The target is phosphoglycolate phosphatase from a Planctomycetota bacterium.

Target sequence: MALELLAGCAAGALSLAPFRGAQTIRRLKVFRAMREEMRGLGRPEEPLEELQYRLPAHAMGMEAQALEALVAEWMHERPLKHLGALHLPGLRPFLAGARAAGARLGVFSDYPPGAKLEALGVRDLVELELAATDAGINAFKPHPAGFRHACEEWGLEPREVLFVGDRDELDGEGARAAGMGLCILTPGAPEVSALGPGGLPDWVLPDLETLAETLGWSAGS

Starting minibinder sequence: SVEELRREFFGIDDDGDDPPARPPVFIFADNDGRSPFARPIIRRRLPRYIRRMRRQFRRLIRRVSSPRERRRLRREFRNFLRALIDYFLN

Backbone model:
Amino acid sequence: MALELLAGCAAGALSLAPFRGAQTIRRLKVFRAMREEMRGLGRPEEPLEELQYRLPAHAMGMEAQALEALVAEWMHERPLKHLGALHLPGLRPFLAGARAAGARLGVFSDYPPGAKLEALGVRDLVELELAATDAGINAFKPHPAGFRHACEEWGLEPREVLFVGDRDELDGEGARAAGMGLCILTPGAPEVSALGPGGLPDWVLPDLETLAETLGWSAGS
Amino acid sequence: SVEELRREFFGIDDDGDDPPARPPVFIFADNDGRSPFARPIIRRRLPRYIRRMRRQFRRLIRRVSSPRERRRLRREFRNFLRALIDYFLN
């Protein structure tokens, strides 16, 4: 969740009711912190779609539905109108160029990504949309279940996939555990092209433009 | 070289993979709020947003006639800013 989006969205509503504003932020903090703990649950019996709200709501003494509504408003709905300032530069040109080169594109997120992809104007380019809370997955990153599920959906071997992420402790760990090629985008990083397990890419690149060059593509063509 | 690795990884020449038959496959991560691309932008812009919120709050509080209510609202606003800063700086 981007600071500009929270601060911009909340300034009128929360700064004029600062007790409610502070309470809202503290609740979102607990929700976020407990999400990090839940990354260690593996694949629990209970659906994460519900459990992710029930546990932190219980810890805070509030109704799970009230927490879910709060999270939906402040983490999933209000931030969407500000995504252009905080997403990767050149995202649509890169994805369009990849499609023109015949690539298949998927997205995997801890939350259902459809609304975000639509707000970014790239949903038409994405063939597969996965969330960690999907019933067939039910495991947060870095657990490999969601990464493996993508391969099952497409009928692919993991080694045929390049996973592109920006957090090594989530995306890198998960993709390596699933046996995929990996590219971590890190702003200002020197280019690093290495081989990981099984001779697969384990790359660190500064941006999408560099990734396109590494792949031999013209972005957006 | 990187181009040699690309060729090897995508299997252009060797694996019985016919030239147009196996397009590259990408799965992109979507990580909410904790991206290294977003964090520098957030740090640079946070002071400006705090200043804007302070200006907005000062205009509001001038319209509050009760000194007791003004003191309460100022305390609550300070707590709000503290919670906001803590949320984004961890």

All structures and changes in binding described here are computational predictions, not experimental observations.

## Step 1: L46I

Leu46, in the binder's second helix, has no consistent contact with the target. The binder bearing L46I is predicted to engage the target about as tightly as the parent sequence does. Ile46 only grazes target Leu6, so the branched side chain probably adds little. The substitution is not kept.

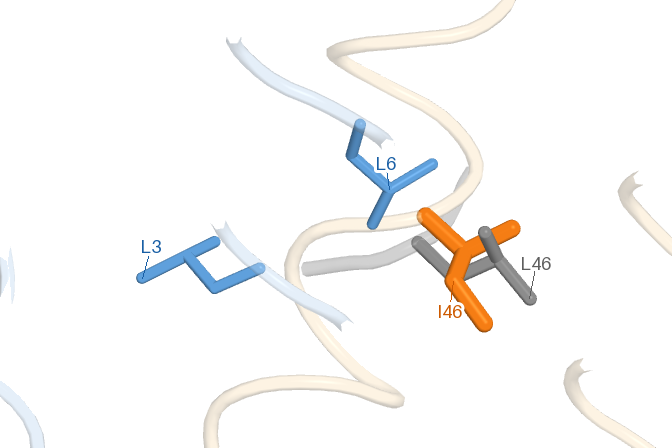
L46I near target Leu3 and Leu6, with the old side chain gray, the new one orange and target residues blue. Each close-up shows one of several predicted models, with close polar atoms joined by dashes; a bond that most other predictions lack is treated as absent in the text.

## Step 2: P24D, I27F, F80Y, Y87F

Binder Pro24 rests against target Ala103, and Ile27, on the binder's strand, against target Trp154, Val161 and Phe163. In the binder's third helix, Phe80 contacts a target patch from Leu14 to Ile25, and Tyr87 meets target Ile25, Leu28, Lys29 and Arg32. Next to the parent sequence, this variant is predicted to bind worse. No reliable binding arrangement emerges. Crowding or added polarity at nonpolar contacts could be responsible, but no single substitution can be blamed, and all are dropped.

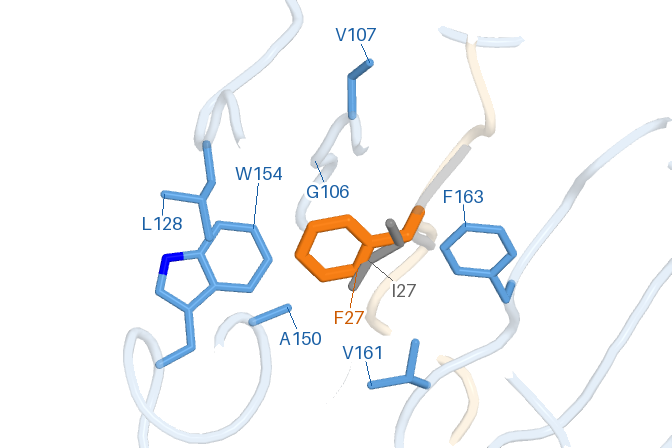
I27F with target Val107, Trp154, Val161 and Phe163.

## Step 3: F37L

Phe37, in the binder's second helix, contacts target Leu88, Asp166, Leu185, Thr186 and Pro187. The predicted verdict on F37L is that it is inconsequential. Leu37 retains target Asp166, Leu185 and Pro187, suggesting that a smaller hydrophobic side chain suffices. The parent sequence stands.

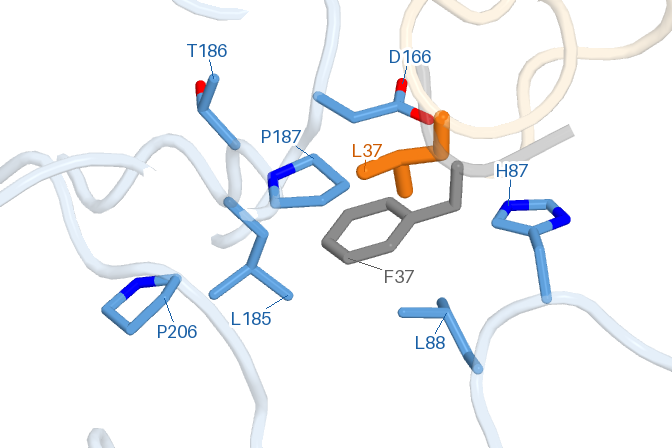
F37L with target Leu88, Asp166, Leu185 and Pro187.

## Step 4: R22K, F26Y, D32V

Binder Arg22 forms a salt bridge with target Glu160, while loop residue Asp32 brushes target Met1 and Met75. The binder's strand residue Phe26 sits among target Ala103, Leu105, Leu162, Leu215 and Trp217. Under these substitutions, predicted affinity goes down. The model cannot place the binder with confidence. A hydroxyl may suit the nonpolar pocket poorly, although its effect is not isolated. None is retained.

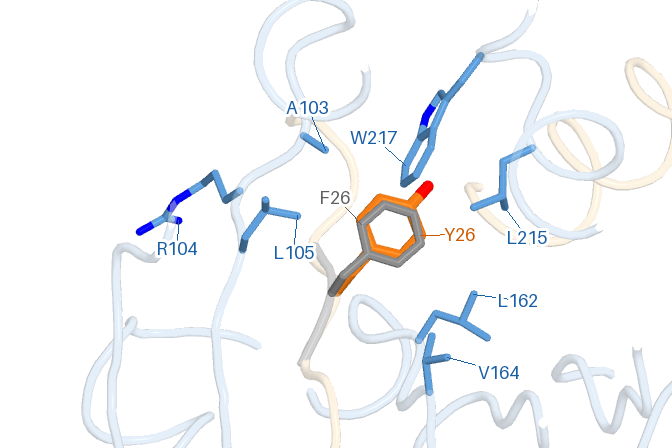
F26Y with target Leu105, Leu162, Leu215 and Trp217.

## Step 5: L60N

Leu60, in the binder's second helix, lies against target Leu16. The binder bearing L60N is expected to engage the target about as tightly as the parent sequence does. Asn60 only skims target Ser15 and Leu16, so the original hydrophobic contact appears dispensable. Leucine stays.

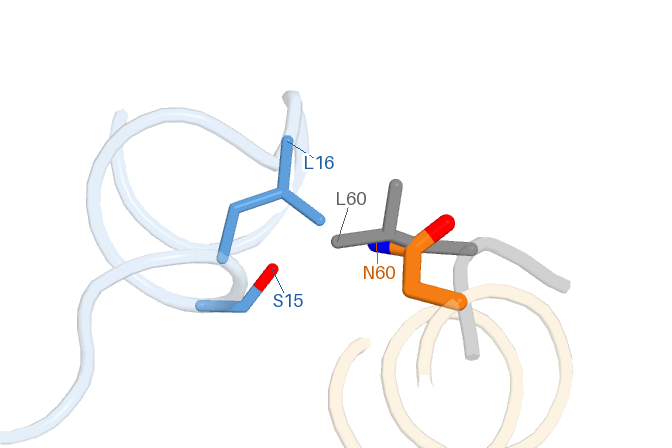
L60N beside target Ser15 and Leu16.

## Step 6: I42L

Ile42, in the same binder helix, contacts target Ala2 and Leu3. Next to the parent sequence, the I42L variant binds about equally well in the model. Leu42 keeps target Leu3 and trades Ala2 for Leu86, plausibly an even exchange of nonpolar surface. It is not adopted.

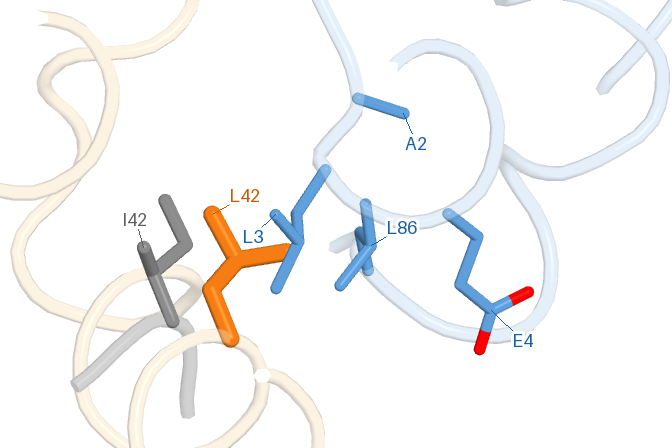
I42L with target Ala2, Leu3 and Leu86.

## Step 7: F26N, F80N, Y87W

Binder Phe26 occupies the pocket lined by target Leu105 and Trp217, while binder Phe80 and Tyr87 flank target Ile25. The predicted verdict on this variant is strongly detrimental. Its position on the target is uncertain. Replacing two well-packed rings with small polar amides probably sacrifices hydrophobic burial, though the bulkier tryptophan may also contribute. All are discarded.

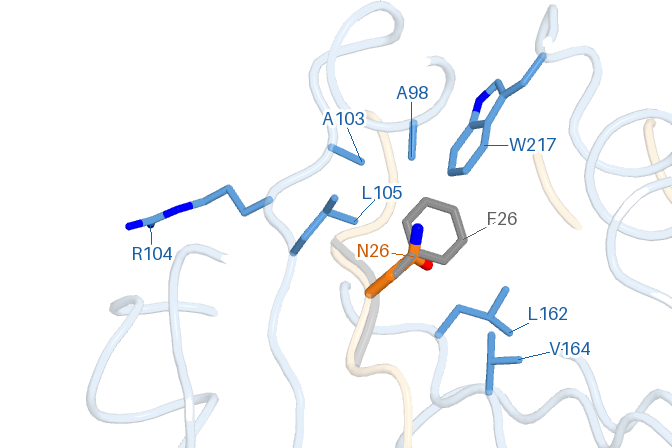
F26N with target Ala103, Leu105, Leu162 and Trp217.

## Step 8: I41K, F77P, F88M

Binder Ile41 grazes target Ala85. In the binder's third helix, Phe77 contacts target Pro18, and Phe88 contacts target Ala2 and Leu6. Under these substitutions, computed affinity falls sharply. No dependable complex is obtained. Proline lacks the amide hydrogen that a helix needs and may distort this one, but the substitutions are not tested separately. The parent sequence is unchanged.

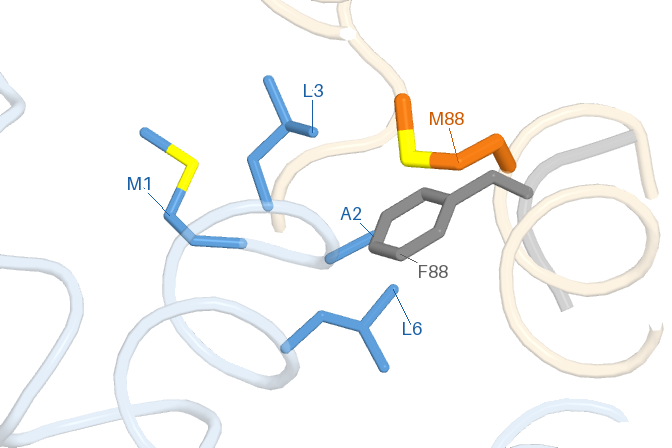
F88M with target Ala2, Leu3 and Leu6.

## Step 9: A29F

Ala29, on the binder's strand, touches target Phe163 and forms a backbone hydrogen bond with target Val164. The binder bearing A29F is predicted to engage the target about as tightly as the parent sequence does. Phe29 keeps that bond and reaches target Leu88, Gly165, Asp166 and Leu185. However, binder Pro24 and Asp30 lose backbone bonds to target Arg104 and Phe108, which may offset the added packing. Alanine stays.

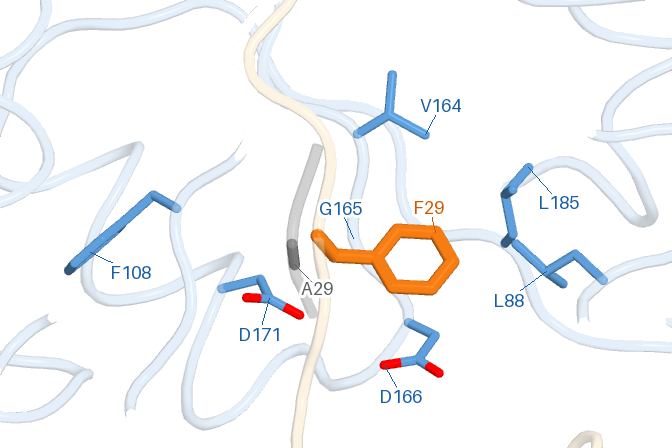
A29F with target Leu88, Val164, Asp166 and Leu185.

## Step 10: P40Q

Pro40, in the binder's second helix, makes no lasting target contact. Next to the parent sequence, the P40Q variant is predicted to bind better. Gln40 only brushes target Pro187, so the contacts do not explain the gain; removing proline may allow a more regular helix. This variant becomes the parent sequence.

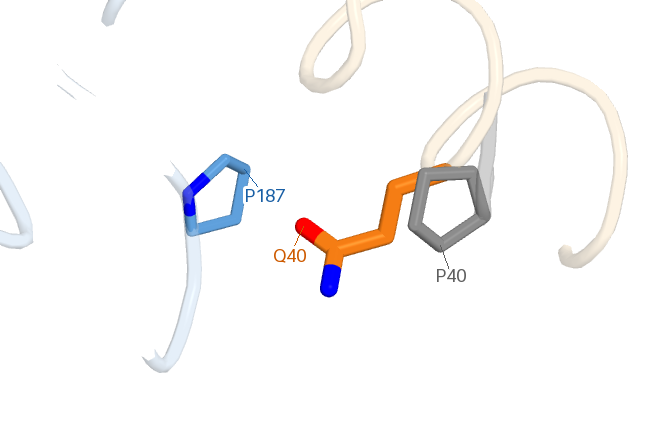
P40Q near target Pro187.

## Step 11: V25T

Val25, on the binder's strand, contacts target Arg104, Trp154, Leu156 and Val161, and its backbone bonds to target Leu162. The computed verdict on V25T is that it makes little difference. Thr25 preserves these contacts, probably because it resembles valine in shape. It adds a backbone bond to target Glu160, while binder Pro24 loses its bond to target Arg104. The parent sequence stands.

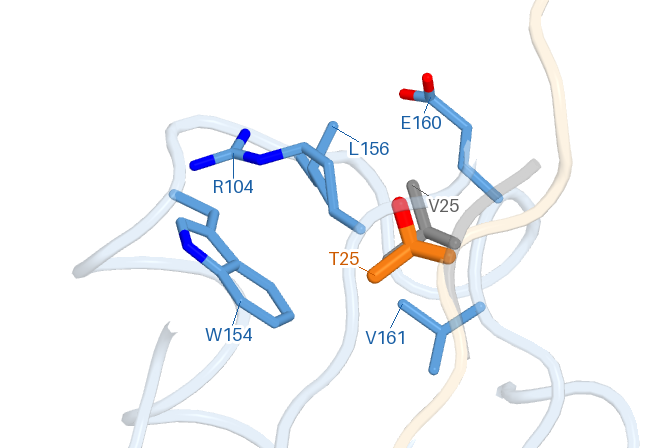
V25T with target Arg104, Trp154, Leu156 and Glu160.

## Step 12: V25T, G33E, I41E, L60Y

Binder Val25 lies against target Trp154 and its neighbors, and loop residue Gly33 has no stable contact. Binder Ile41 now skims target Leu3 and Leu86, while binder Leu60 meets target Leu16. Under these substitutions, predicted affinity goes up.

Glu33 touches target Ala2 and forms a salt bridge with target Arg32. Glu41 packs against target Leu3, Tyr60 against target Leu16, and Thr25 still against target Trp154 and Leu156. V25T alone is neutral, and the salt bridge is a plausible but unisolated source of the gain. All four enter the parent sequence.

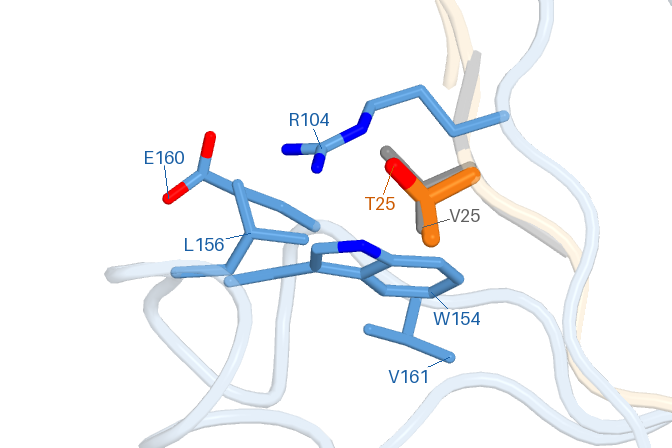
V25T with target Trp154, Leu156 and Val161.

## Step 13: F9Y, E33I, P36R, Y49L

Phe9, in the binder's first helix, contacts target Leu162 and Pro201, and binder Glu33 pairs with target Arg32. In the binder's second helix, Pro36 meets target Asp166 and Pro187, and Tyr49 covers target Leu6, Ala7 and Ala10. The binder bearing these substitutions is predicted to engage the target far less tightly than the parent sequence does.

Tyr9 hydrogen-bonds to the backbone of target Arg159 and Val161, and Arg36 to that of target Asp166. Yet Tyr9 leaves target Leu162, Ile33 gives up the salt bridge and touches only target Met1, and Leu49 keeps only target Leu6. Together, these losses seem to outweigh the new bonds. None is kept.

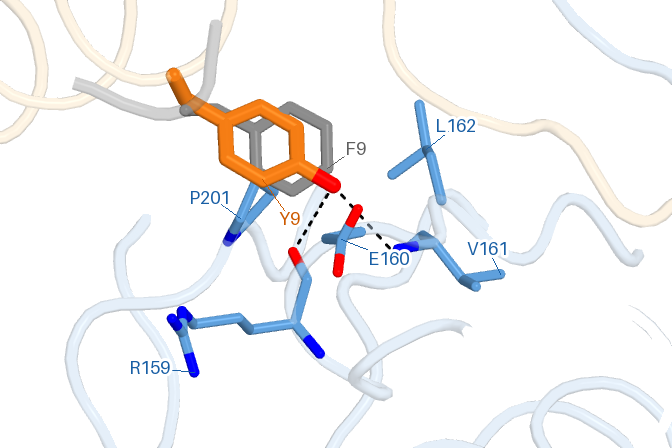
F9Y with target Arg159, Val161, Leu162 and Pro201.

## Step 14: A83I

Ala83, in the binder's third helix, touches target Ile25. Next to the parent sequence, the A83I variant is expected to bind about equally well. Ile83 also reaches target Ala22 and Arg26, while binder Glu76 loses target Phe19. The extra bulk appears tolerated without net benefit and is not adopted.

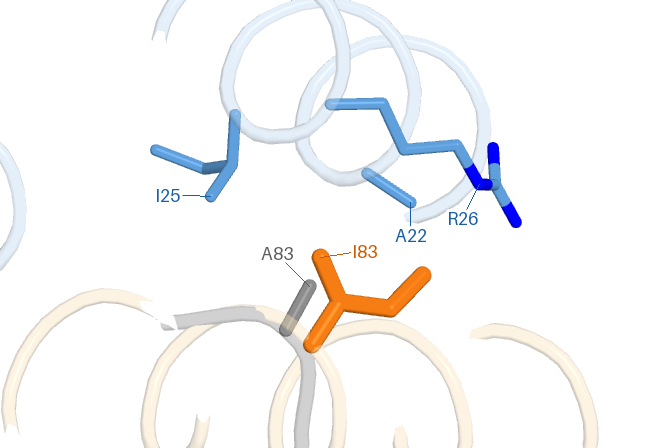
A83I with target Ala22, Ile25 and Arg26.

## Step 15: L5R, F28V, D32G

Leu5, in the binder's first helix, contacts target Ser193 and Leu195. The binder's strand residue Phe28 packs against target Phe94, Leu95 and Val164, and binder Asp32 now grazes target Arg167. The predicted verdict on this variant is beneficial.

Arg5 forms a salt bridge with target Glu191, hydrogen-bonds to target Ser193 and Thr214, and lies along target Trp203 and Leu205. Val28 gives up the ring's packing but keeps the backbone bonds to target Gly106 and Phe108. Gly32 only skims target Met1 and Lys116. The arginine network may drive the gain, although relief of crowding or greater loop flexibility could contribute. All three are carried forward.

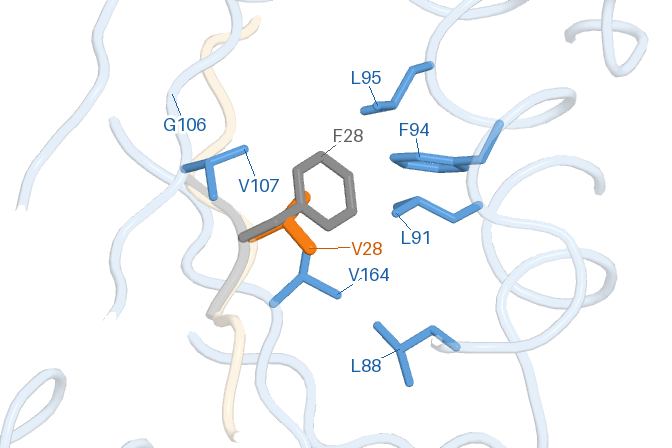
F28V with target Phe94, Leu95, Gly106 and Val164.

## Final design

The best design carries L5R, V25T, F28V, D32G, G33E, P40Q, I41E and L60Y. It is predicted to bind far better than the starting sequence, with a confidently modelled interface.

Final sequence: SVEERRREFFGIDDDGDDPPARPPTFIVADNGERSPFARQEIRRRLPRYIRRMRRQFRRYIRRVSSPRERRRLRREFRNFLRALIDYFLN

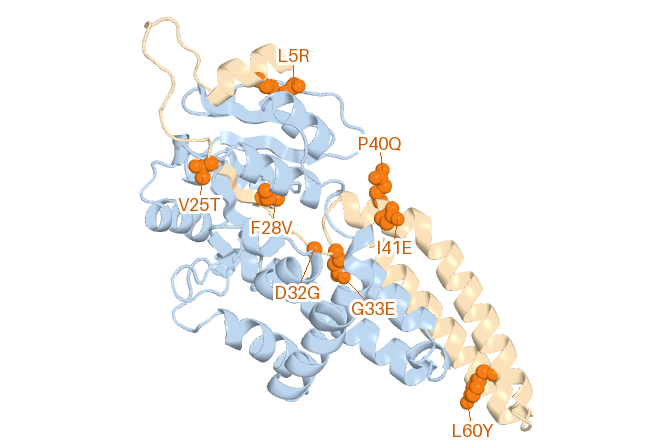
The final complex, with the target pale blue, the binder pale orange and side chains that differ from the start shown as orange spheres.

The predictions favor a binder strand, at positions 25 to 29, whose backbone pairs with target Gly106 and Phe108 on one side and Leu162 and Val164 on the other. Binder Phe26 and Ile27 supply hydrophobic packing, while position 25 accepts valine or threonine and position 28 needs no ring. Binder Phe9, Tyr49, Phe80 and Tyr87 lay aromatic rings on largely nonpolar target surfaces, and position 37 accepts phenylalanine or leucine.

The favored designs also match the target's charges: binder Arg5 with target Glu191, binder Glu33 with target Arg32, and the unvaried binder Asp30 and Asp86 with target Lys116 and Lys29. Glutamine is preferred to proline at binder position 40, whereas added bulk at 29 or 83 brings no predicted gain. Although the evidence comes from combined substitutions, the predictions argue against added polarity at binder positions 26 and 80, proline within the third helix, and trading established packing and a salt bridge for new hydrogen bonds.